What the Activator of HSP90 ATPase asks of a small binder

Which surface of the target does the binder cover? The target is the Activator of HSP90 ATPase from Actinomycetes, and the binder, a 64-residue miniprotein, lies over a strand near the target's start and a helix beside it. Both the structures and the outcomes here are computed, not measured: a model generated each interface, and scoring it gave the predicted effect on binding.

The target's sequence: MTNPLTLDIPAGVPWIDFTREFDAPVAAVFNAHRDPDLVRQWLGPRGYEMQIERWDFTSGGGYRYTHRHGDDVYGFRGTFHTVRENDLAVQTFEFEGAPDEVAIEFMRFVDLGDGRCRLEGRSVGRTVEGRDMMVESGMEKGMSEGYERLDELVAEAASGASSDSSTTSSAAQG
The starting binder's sequence: MKKLYELKIPAKKNGKTVDMKVVGYEDEDGIEYTIKIFLKGNETEEEVEKQVLEKLEKEVEELR

Predicted complex (target, then binder):
């Protein structure tokens, strides 16, 4: 069974909508966003090494991490406005190479029953041009690669391990 | 052949803004294909899928 990433990029507005279904319970997918030890295993495009400086996945918390590819290091940071267990994460997202271009991201975790769930997200940038620059970076490939690794991660966890964990990250970073 | 992502995005064709469907695929050898088609706006989901798969088949054949 295939669960592709779906994006909708409407003309004339500064946001991107996306959905991704998982063959895993909502709690498992939420936990994979909460726990920095899990986050570093799936978040981002293949071939990048993630280093987490901070991952305080709670309302009023914040985060910073880097992705490294060869000699290139890309930094990302933001704040968590709302973290509601198994339901909602609302956060800011900033690529440090384009300072002050802050997006606000809304991610719902929807229980589909029968051990399945769906992520429903909206990333809202400052401007249509800024939104378009994110799309031009090839964000869909990096997001899809990350979510495929998340599939693998939650499939291993389904063999019965519980884990302690934190954190949502934006699917908009590439 | 595995579908990785799909998206709908405004694009220009012959000076008009229309929707474009973009679908990413990966085969068993890890080769990636990006299929782009322009939408008229009245197609069923089945019709769109058929167009995407036909174009994918052509690109796979051209690589051989």
């Amino acid at each position: 069974m295939t669960n592709p990433l779906t994006l909708d990029i409407p003309a004339g507005v500064p946001w991107i909508d996306f959905t991704r279904e998982f063959d895993a319970p909502v709690a498992a997918v939420f936990n994979a966003h909460r726990d920095p030890d899990l986050v570093r295993q799936w978040l981002g495009p293949r071939g990048y090494e993630m280093q987490i400086e901070r991952w305080d996945f709670t309302s009023g918390g914040g985060y910073r991490y880097t992705h490294r590819h060869g000699d290139d290091v890309y930094g990302f940071r933001g704040t968590f406005h709302t973290v509601r267990e198994n339901d909602l994460a609302v956060q800011t997202f900033e690529f440090e190479g384009a300072p002050d271009e802050v997006a606000i991201e809304f991610m719902r975790f929807v229980d589909l029953g029968d051990g399945r769930c769906r992520l429903e997200g909206r990333s809202v940038g400052r401007t249509v041009e800024g939104r378009d620059m994110m799309v031009e970076s090839g964000m869909e490939k990096g997001m899809s690669e990350g979510y495929e690794r998340l599939d693998e991660l939650v499939a291993e966890a389904a063999s019965g391990a519980s884990s302690d964990s934190s954190t949502t990250s934006s699917a908009a970073q590439g | 052949m595995k579908k990785l992502y799909e998206l709908k995005i405004p694009a220009k064709k012959n000076g008009k803004t229309v929707d474009m469907k973009v679908v990413g695929y990966e085969d068993e050898d890890g080769i990636e294909y990006t299929i782009k088609i322009f939408l008229k706006g009245n197609e069923t989901e089945e019709e769109v899928e058929k167009q995407v798969l036909e174009k994918l088949e052509k690109e796979v054949e051209e690589l051989r």

What does each side bring? The target offers the edge of a strand, Leu5 to Ile9, flanked by Pro4 and Ala11, and a helix carrying Glu140, Lys141, Ser144, Glu145 and Glu148. The binder's first strand, residues 2 to 10, pairs with the target's strand through backbone hydrogen bonds. The binder's Glu32, on its third strand, reaches the target's Lys141. This starting design is the first baseline, and a mutant that improves on it takes its place.

What happens with L7M, in the middle of the binder's first strand? This mutant is a much poorer predicted binder, so the baseline stays. In the baseline, the binder's Leu7 rests on the target's Leu7 and Glu140. With Met7 the model finds no placement it trusts, so there are no new contacts to compare. Both side chains are nonpolar and similar in size, and the contacts don't explain so large a drop.

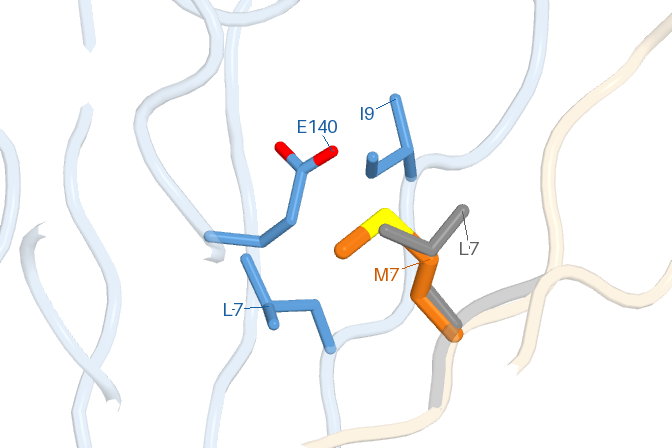
L7M laid onto the earlier design's pose, with the old side chain in gray, the new one in orange and the target's Leu7, Ile9 and Glu140 in blue. Dashes in these pictures mark polar contacts in a single prediction; the discussion ignores those that don't recur across predictions.

And L4T, three residues earlier on the same strand? The replacement is computed to be neutral, about level with the baseline, and is not carried forward. The binder's residue 4 bonds through its backbone to the target's Leu5 and Ser144, and both bonds remain with Thr4. Neither side chain adds a listed contact, which probably accounts for the tie.

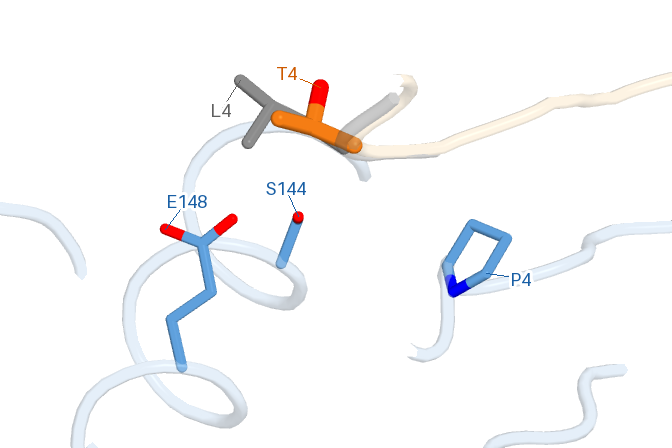
L4T, shown with the target's Pro4, Ser144 and Glu148.

What if the same position takes a charge, as in L4K? The mutant is a much better predicted binder and becomes the baseline. Lys4 keeps the backbone bonds to the target's Leu5 and Ser144 and adds a salt bridge with the target's Glu148. Elsewhere, the binder's Pro10 now touches the target's Ile9. The likely reason is charge: a positive side chain suits this acidic stretch of helix.

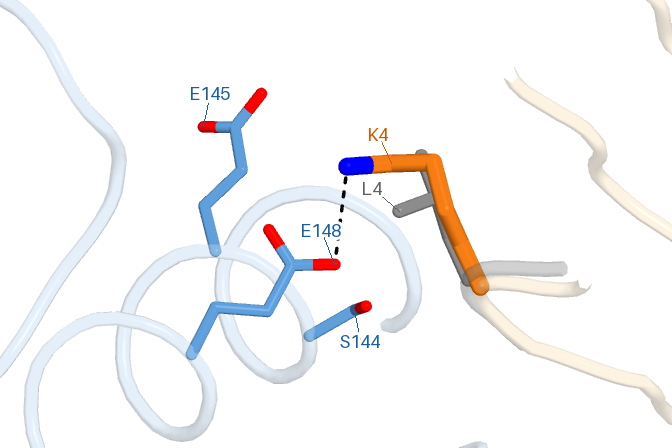
L4K, shown with the target's Ser144, Glu145 and Glu148.

How does Y5R fare, next along the strand? It is computed to be strongly unfavorable, and the baseline stands. The binder's Tyr5 lies against the target's Leu5, Glu140 and Ser144. With Arg5, no reliable pose emerges. Arginine could in principle attract Glu140, but it lacks tyrosine's aromatic ring, which may be what this spot needs.

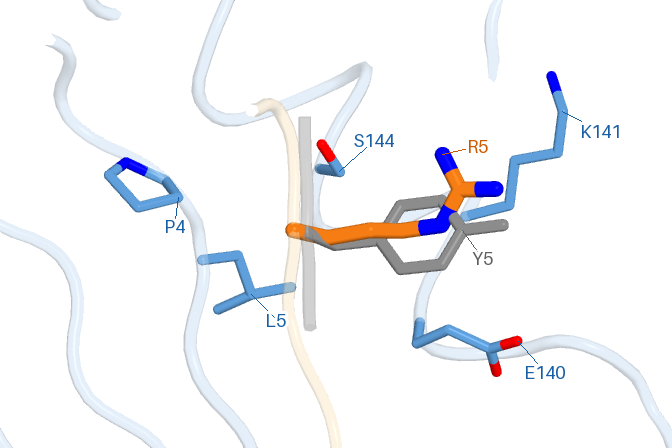
Y5R, shown with the target's Pro4, Leu5, Glu140, Lys141 and Ser144.

Can position 7 carry a negative charge, as in L7D? The mutant is a much poorer predicted binder and is set aside. The binder's Leu7 sits against the target's Leu7, Ile9 and Glu140; once it becomes Asp7, the model is no longer sure how the partners meet. An acidic side chain is probably a bad match for two nonpolar residues and a glutamate.

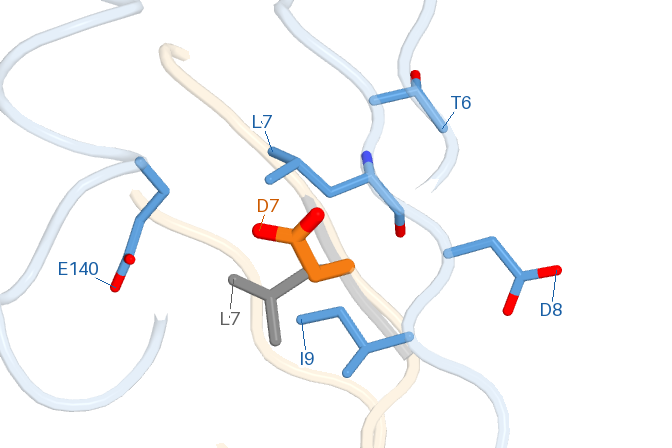
L7D laid onto the earlier design's pose, with the target's Thr6, Leu7, Asp8, Ile9 and Glu140.

What about reversing two charges at once, with K2E/E6R? Together the replacements are computed to be strongly unfavorable, and the baseline is kept. Before, the binder's Lys2 touches the target's Thr2 and forms a salt bridge with its Glu148, while the binder's Glu6 lies on the target's Thr6 and pairs by backbone with Leu5 and Leu7. Afterwards no dependable pose remains. Glu2 would probably repel Glu148, but the pair can't be separated.

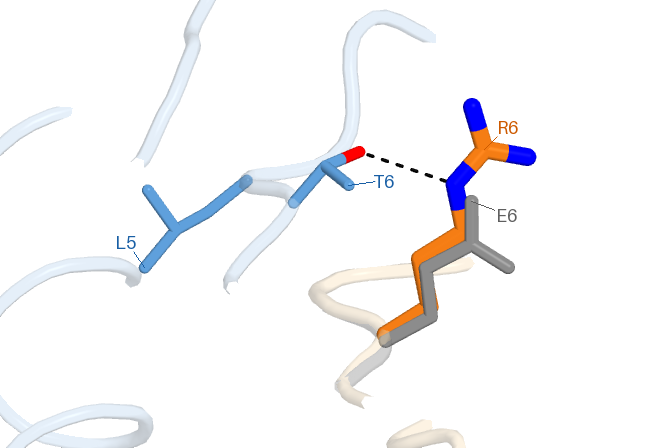
The E6R part of K2E/E6R, shown with the target's Leu5 and Thr6.

Does a pair of uncharged side chains do better, in K4Q/E6A? This mutant is a much poorer predicted binder, and the baseline holds. Gln4 trades the salt bridge with the target's Glu148 for a hydrogen bond, and Ala6 gives up its contact with the target's Thr6. The backbone bonds at both positions persist, but the binder's Pro10 loses the target's Ile9. Losing the charge pair may contribute, though the two replacements were never tried apart.

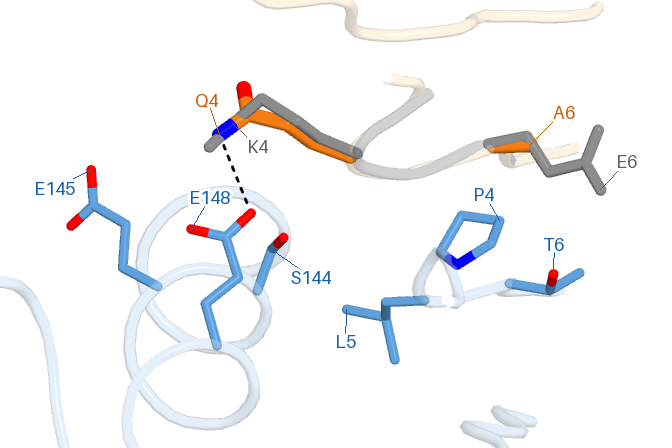
K4Q/E6A, shown with the target's Pro4, Leu5, Thr6, Ser144, Glu145 and Glu148.

What does E32Y do, over on the third strand? It is computed to be unfavorable, though not drastically, and isn't carried forward. The binder's Glu32 makes a salt bridge with the target's Lys141 while sitting close to the like-charged Glu145. Tyr32 merely leans on Lys141, and the binder's Lys4 gains contact with the target's Glu148. The lost charge pair probably outweighs the relief from Glu145.

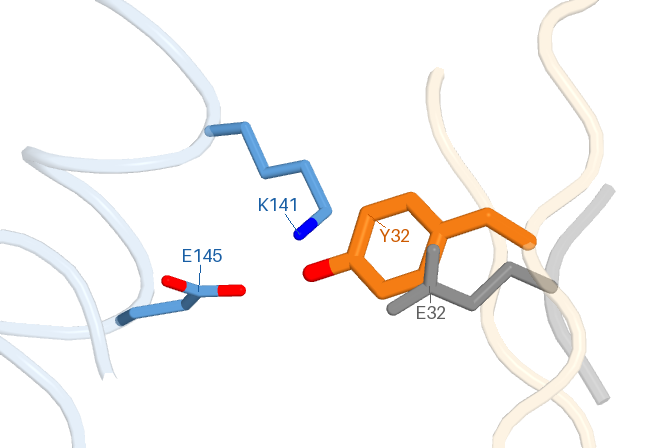
E32Y, shown with the target's Lys141 and Glu145.

And P10M, at the far end of the first strand? The mutant is a much poorer predicted binder, so the baseline remains. The binder's Pro10 touches the target's Ile9 and Ala11; Met10 keeps only Ala11. The lost contact fits the direction of the result, but seems small for a drop of this size.

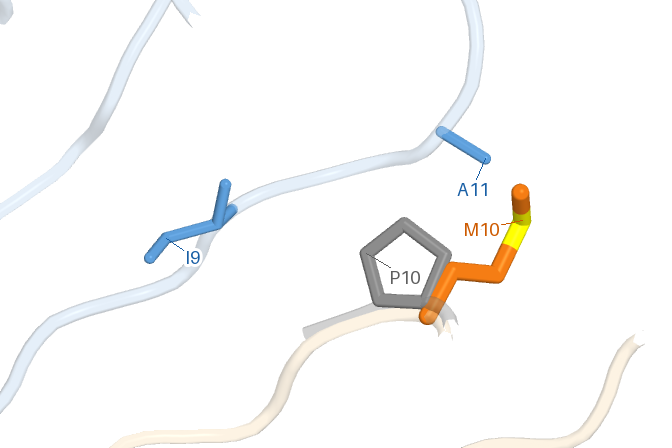
P10M, shown with the target's Ile9 and Ala11.

Would a ring without tyrosine's hydroxyl suit position 32, as in E32F? It is a poorer predicted binder too, and the baseline is unchanged. Phe32 rests on the target's Lys141 but can't form the salt bridge that Glu32 makes, and the binder's Lys4 again picks up contact with the target's Glu148. As with tyrosine, the missing negative charge is the likely cause.

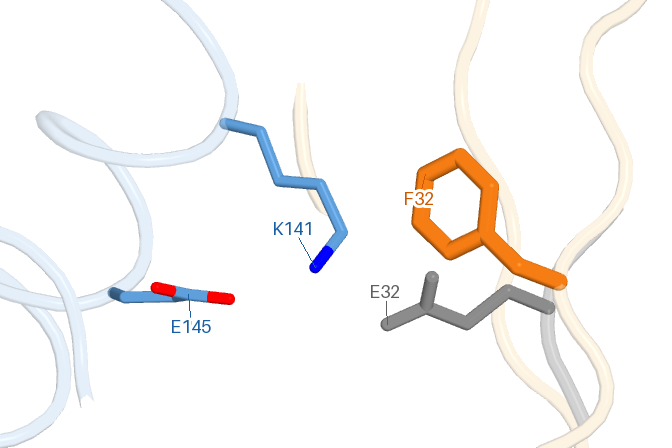
E32F, shown with the target's Lys141 and Glu145.

What comes of changing neighbors together, in E6Q/L7M? The double mutant is a better predicted binder and becomes the baseline. Gln6 keeps its backbone pairing and its contact with the target's Thr6, and adds a hydrogen bond to that threonine. Met7 covers the target's Leu7, Ile9 and Glu140, just as Leu7 did. The new bond may help, but the credit belongs to the pair, since L7M alone did badly in the starting design, before Lys4 was present.

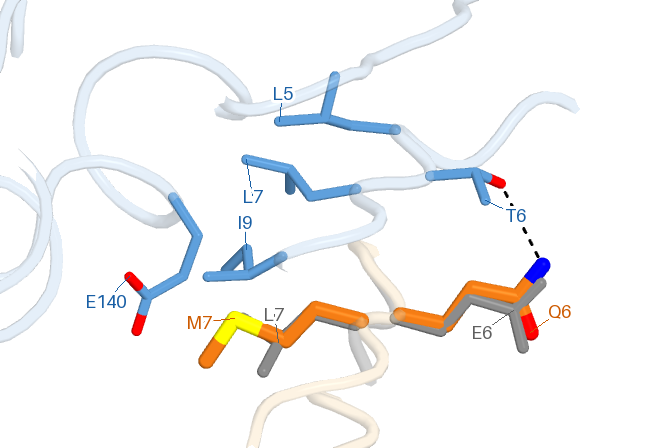
E6Q/L7M, shown with the target's Leu5, Thr6, Leu7, Ile9 and Glu140.

How much does the side chain at position 3 matter, judging by K3A? The mutant is a poorer predicted binder, and the baseline stays. The binder's Lys3 lies on the target's Pro4, whereas Ala3 makes only slight contact with Thr2 and Pro4. The binder's Lys4 also loses its backbone bond to Ser144 and its salt bridge with Glu148, Met7 loses Ile9, and the binder's Glu26 ends up near the like-charged Glu148. Alanine is probably too short to cover the proline.

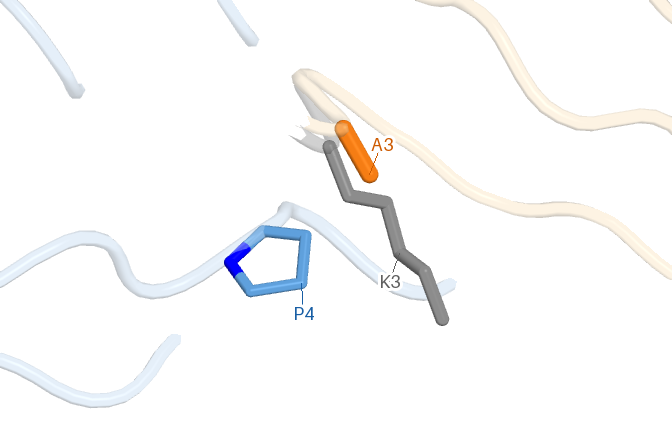
K3A, shown with the target's Pro4.

Can glutamine stand in for glutamate at position 32, as in E32Q? It is computed to be strongly unfavorable, and the baseline is retained. The model gives no trustworthy pose, so the fate of the contact with the target's Lys141 can't be read. Glutamine is close to glutamate in size but uncharged, which again points to the charge.

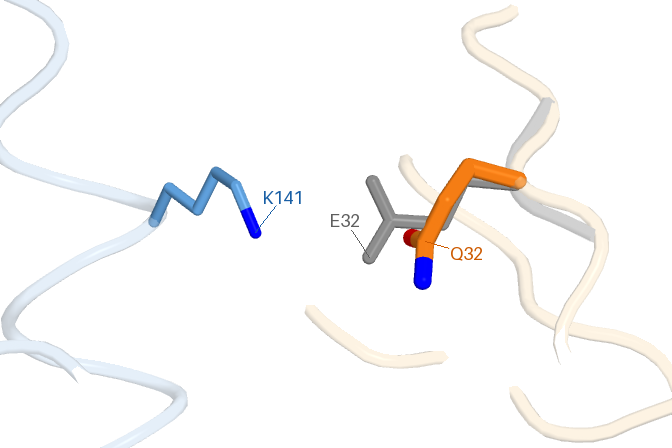
E32Q laid onto the earlier design's pose, with the target's Lys141.

What if position 6 takes a large aromatic, with Q6F? The result is a much poorer predicted binder, and the baseline stands. Phe6 touches the target's Pro4 and Thr6 and keeps the backbone pairing, but the hydrogen bond to Thr6 is gone, and the binder's Met7 no longer reaches the target's Ile9. A bulky nonpolar ring is probably a poor partner for a small polar threonine.

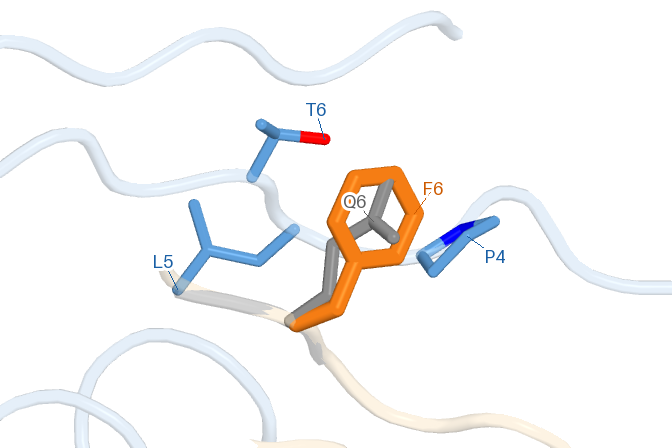
Q6F, shown with the target's Pro4, Leu5 and Thr6.

And K3H/Y5Q, which alters two side chains on the same strand? The pair is computed to be strongly unfavorable and goes no further. His3 still rests on the target's Pro4. Gln5 keeps the target's Leu5 and gains a hydrogen bond to Ser144, but loses Glu140. Losing the tyrosine's ring may be the cost, though the two replacements can't be told apart.

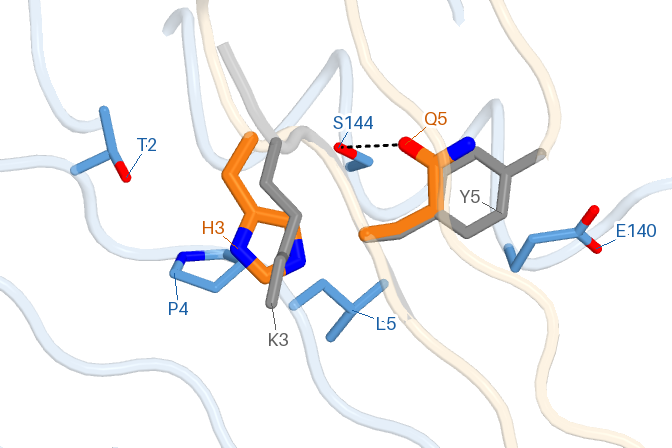
K3H/Y5Q, shown with the target's Thr2, Pro4, Leu5, Glu140 and Ser144.

Does position 7 accept a ring, as in M7Y? This is a much poorer predicted binder, and the baseline is kept. Tyr7 touches the same target residues as Met7 does, namely Leu7, Ile9 and Glu140, while the binder's Pro10 loses Ile9. Tyrosine's rigid bulk may disturb its surroundings, but the contacts only hint at that.

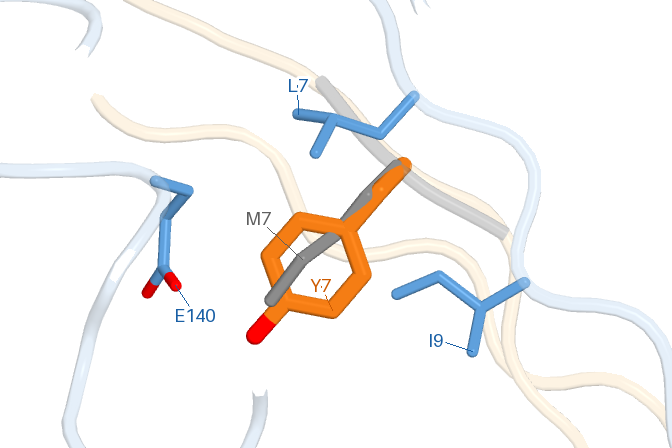
M7Y, shown with the target's Leu7, Ile9 and Glu140.

What happens when the lysine at position 4 goes back to leucine, in K4L? The mutant is computed to be strongly unfavorable, and the baseline remains. The binder shifts on the target, Leu4 ends up only grazing the target's Pro25 and Ala27, and its bonds to Leu5, Ser144 and Glu148 all vanish. Leucine can't pair with Glu148, which probably matters here as it did in L4K.

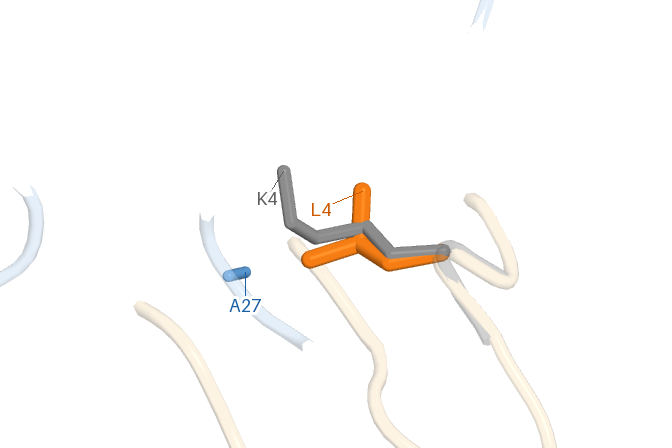
K4L in its new pose with the old binder laid onto it, and the target's Ala27.

And I9K, near the end of the first strand? It is a better predicted binder and becomes the baseline. The binder's Ile9 touches the target's Ile9 and Val135; Lys9 keeps Ile9 but gives up Val135. No new contact is listed, so the contacts don't explain the gain.

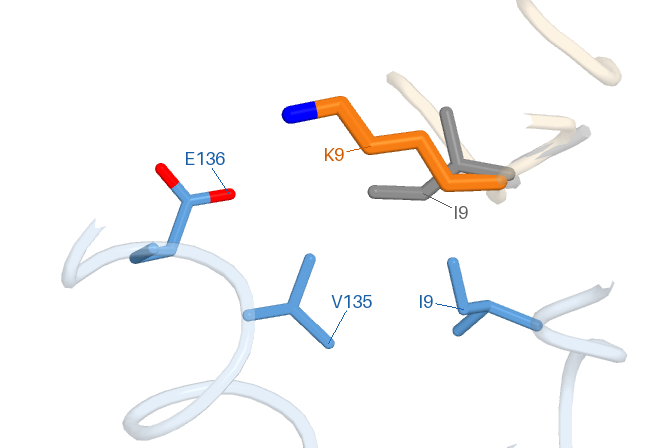
I9K, shown with the target's Ile9, Val135 and Glu136.

Which design is best overall? It is this last baseline, which carries L4K, E6Q, L7M and I9K and is a much better predicted binder than the starting design.

The best design's sequence: MKKKYQMKKPAKKNGKTVDMKVVGYEDEDGIEYTIKIFLKGNETEEEVEKQVLEKLEKEVEELR

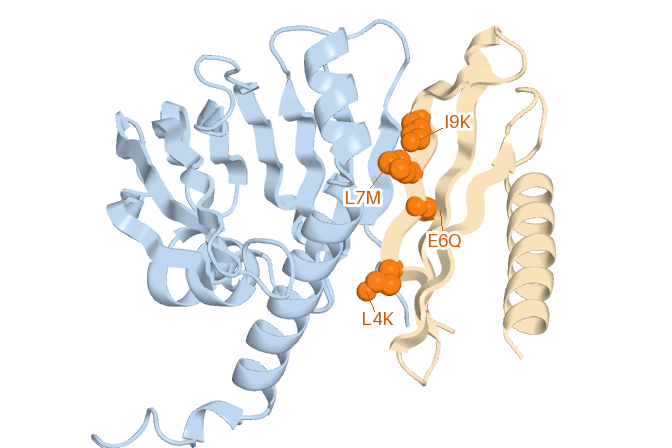
The whole final complex, with the target in pale blue, the binder in pale orange and the side chains that differ from the start as orange spheres.

What, then, does this target want from a binder? The predictions favor a first strand that pairs with the target's Leu5 to Ile9 and places lysine at position 4, facing Glu148; threonine adds nothing over leucine there, and uncharged replacements for the lysine fare badly, though glutamine was tried only alongside E6A. Lysine at position 2 also pairs with Glu148, but its own worth was never isolated.

Position 5 favors tyrosine over arginine, and probably over glutamine. Position 7 wants a flexible nonpolar side chain, not aspartate or tyrosine; methionine does well beside Gln6 and Lys4, yet poorly in the starting design. Position 6 suits a polar side chain that can bond to Thr6, and phenylalanine is best avoided. Lysine is favored over alanine at position 3, proline over methionine at position 10, and lysine over isoleucine at position 9, for reasons the contacts leave open.

On the third strand, position 32 calls for glutamate opposite Lys141, since tyrosine, phenylalanine and glutamine all come out worse. Broadly, the predictions favor matching charges to the helix and keeping the strand's nonpolar contacts, while avoiding acids near Glu140 and Glu148.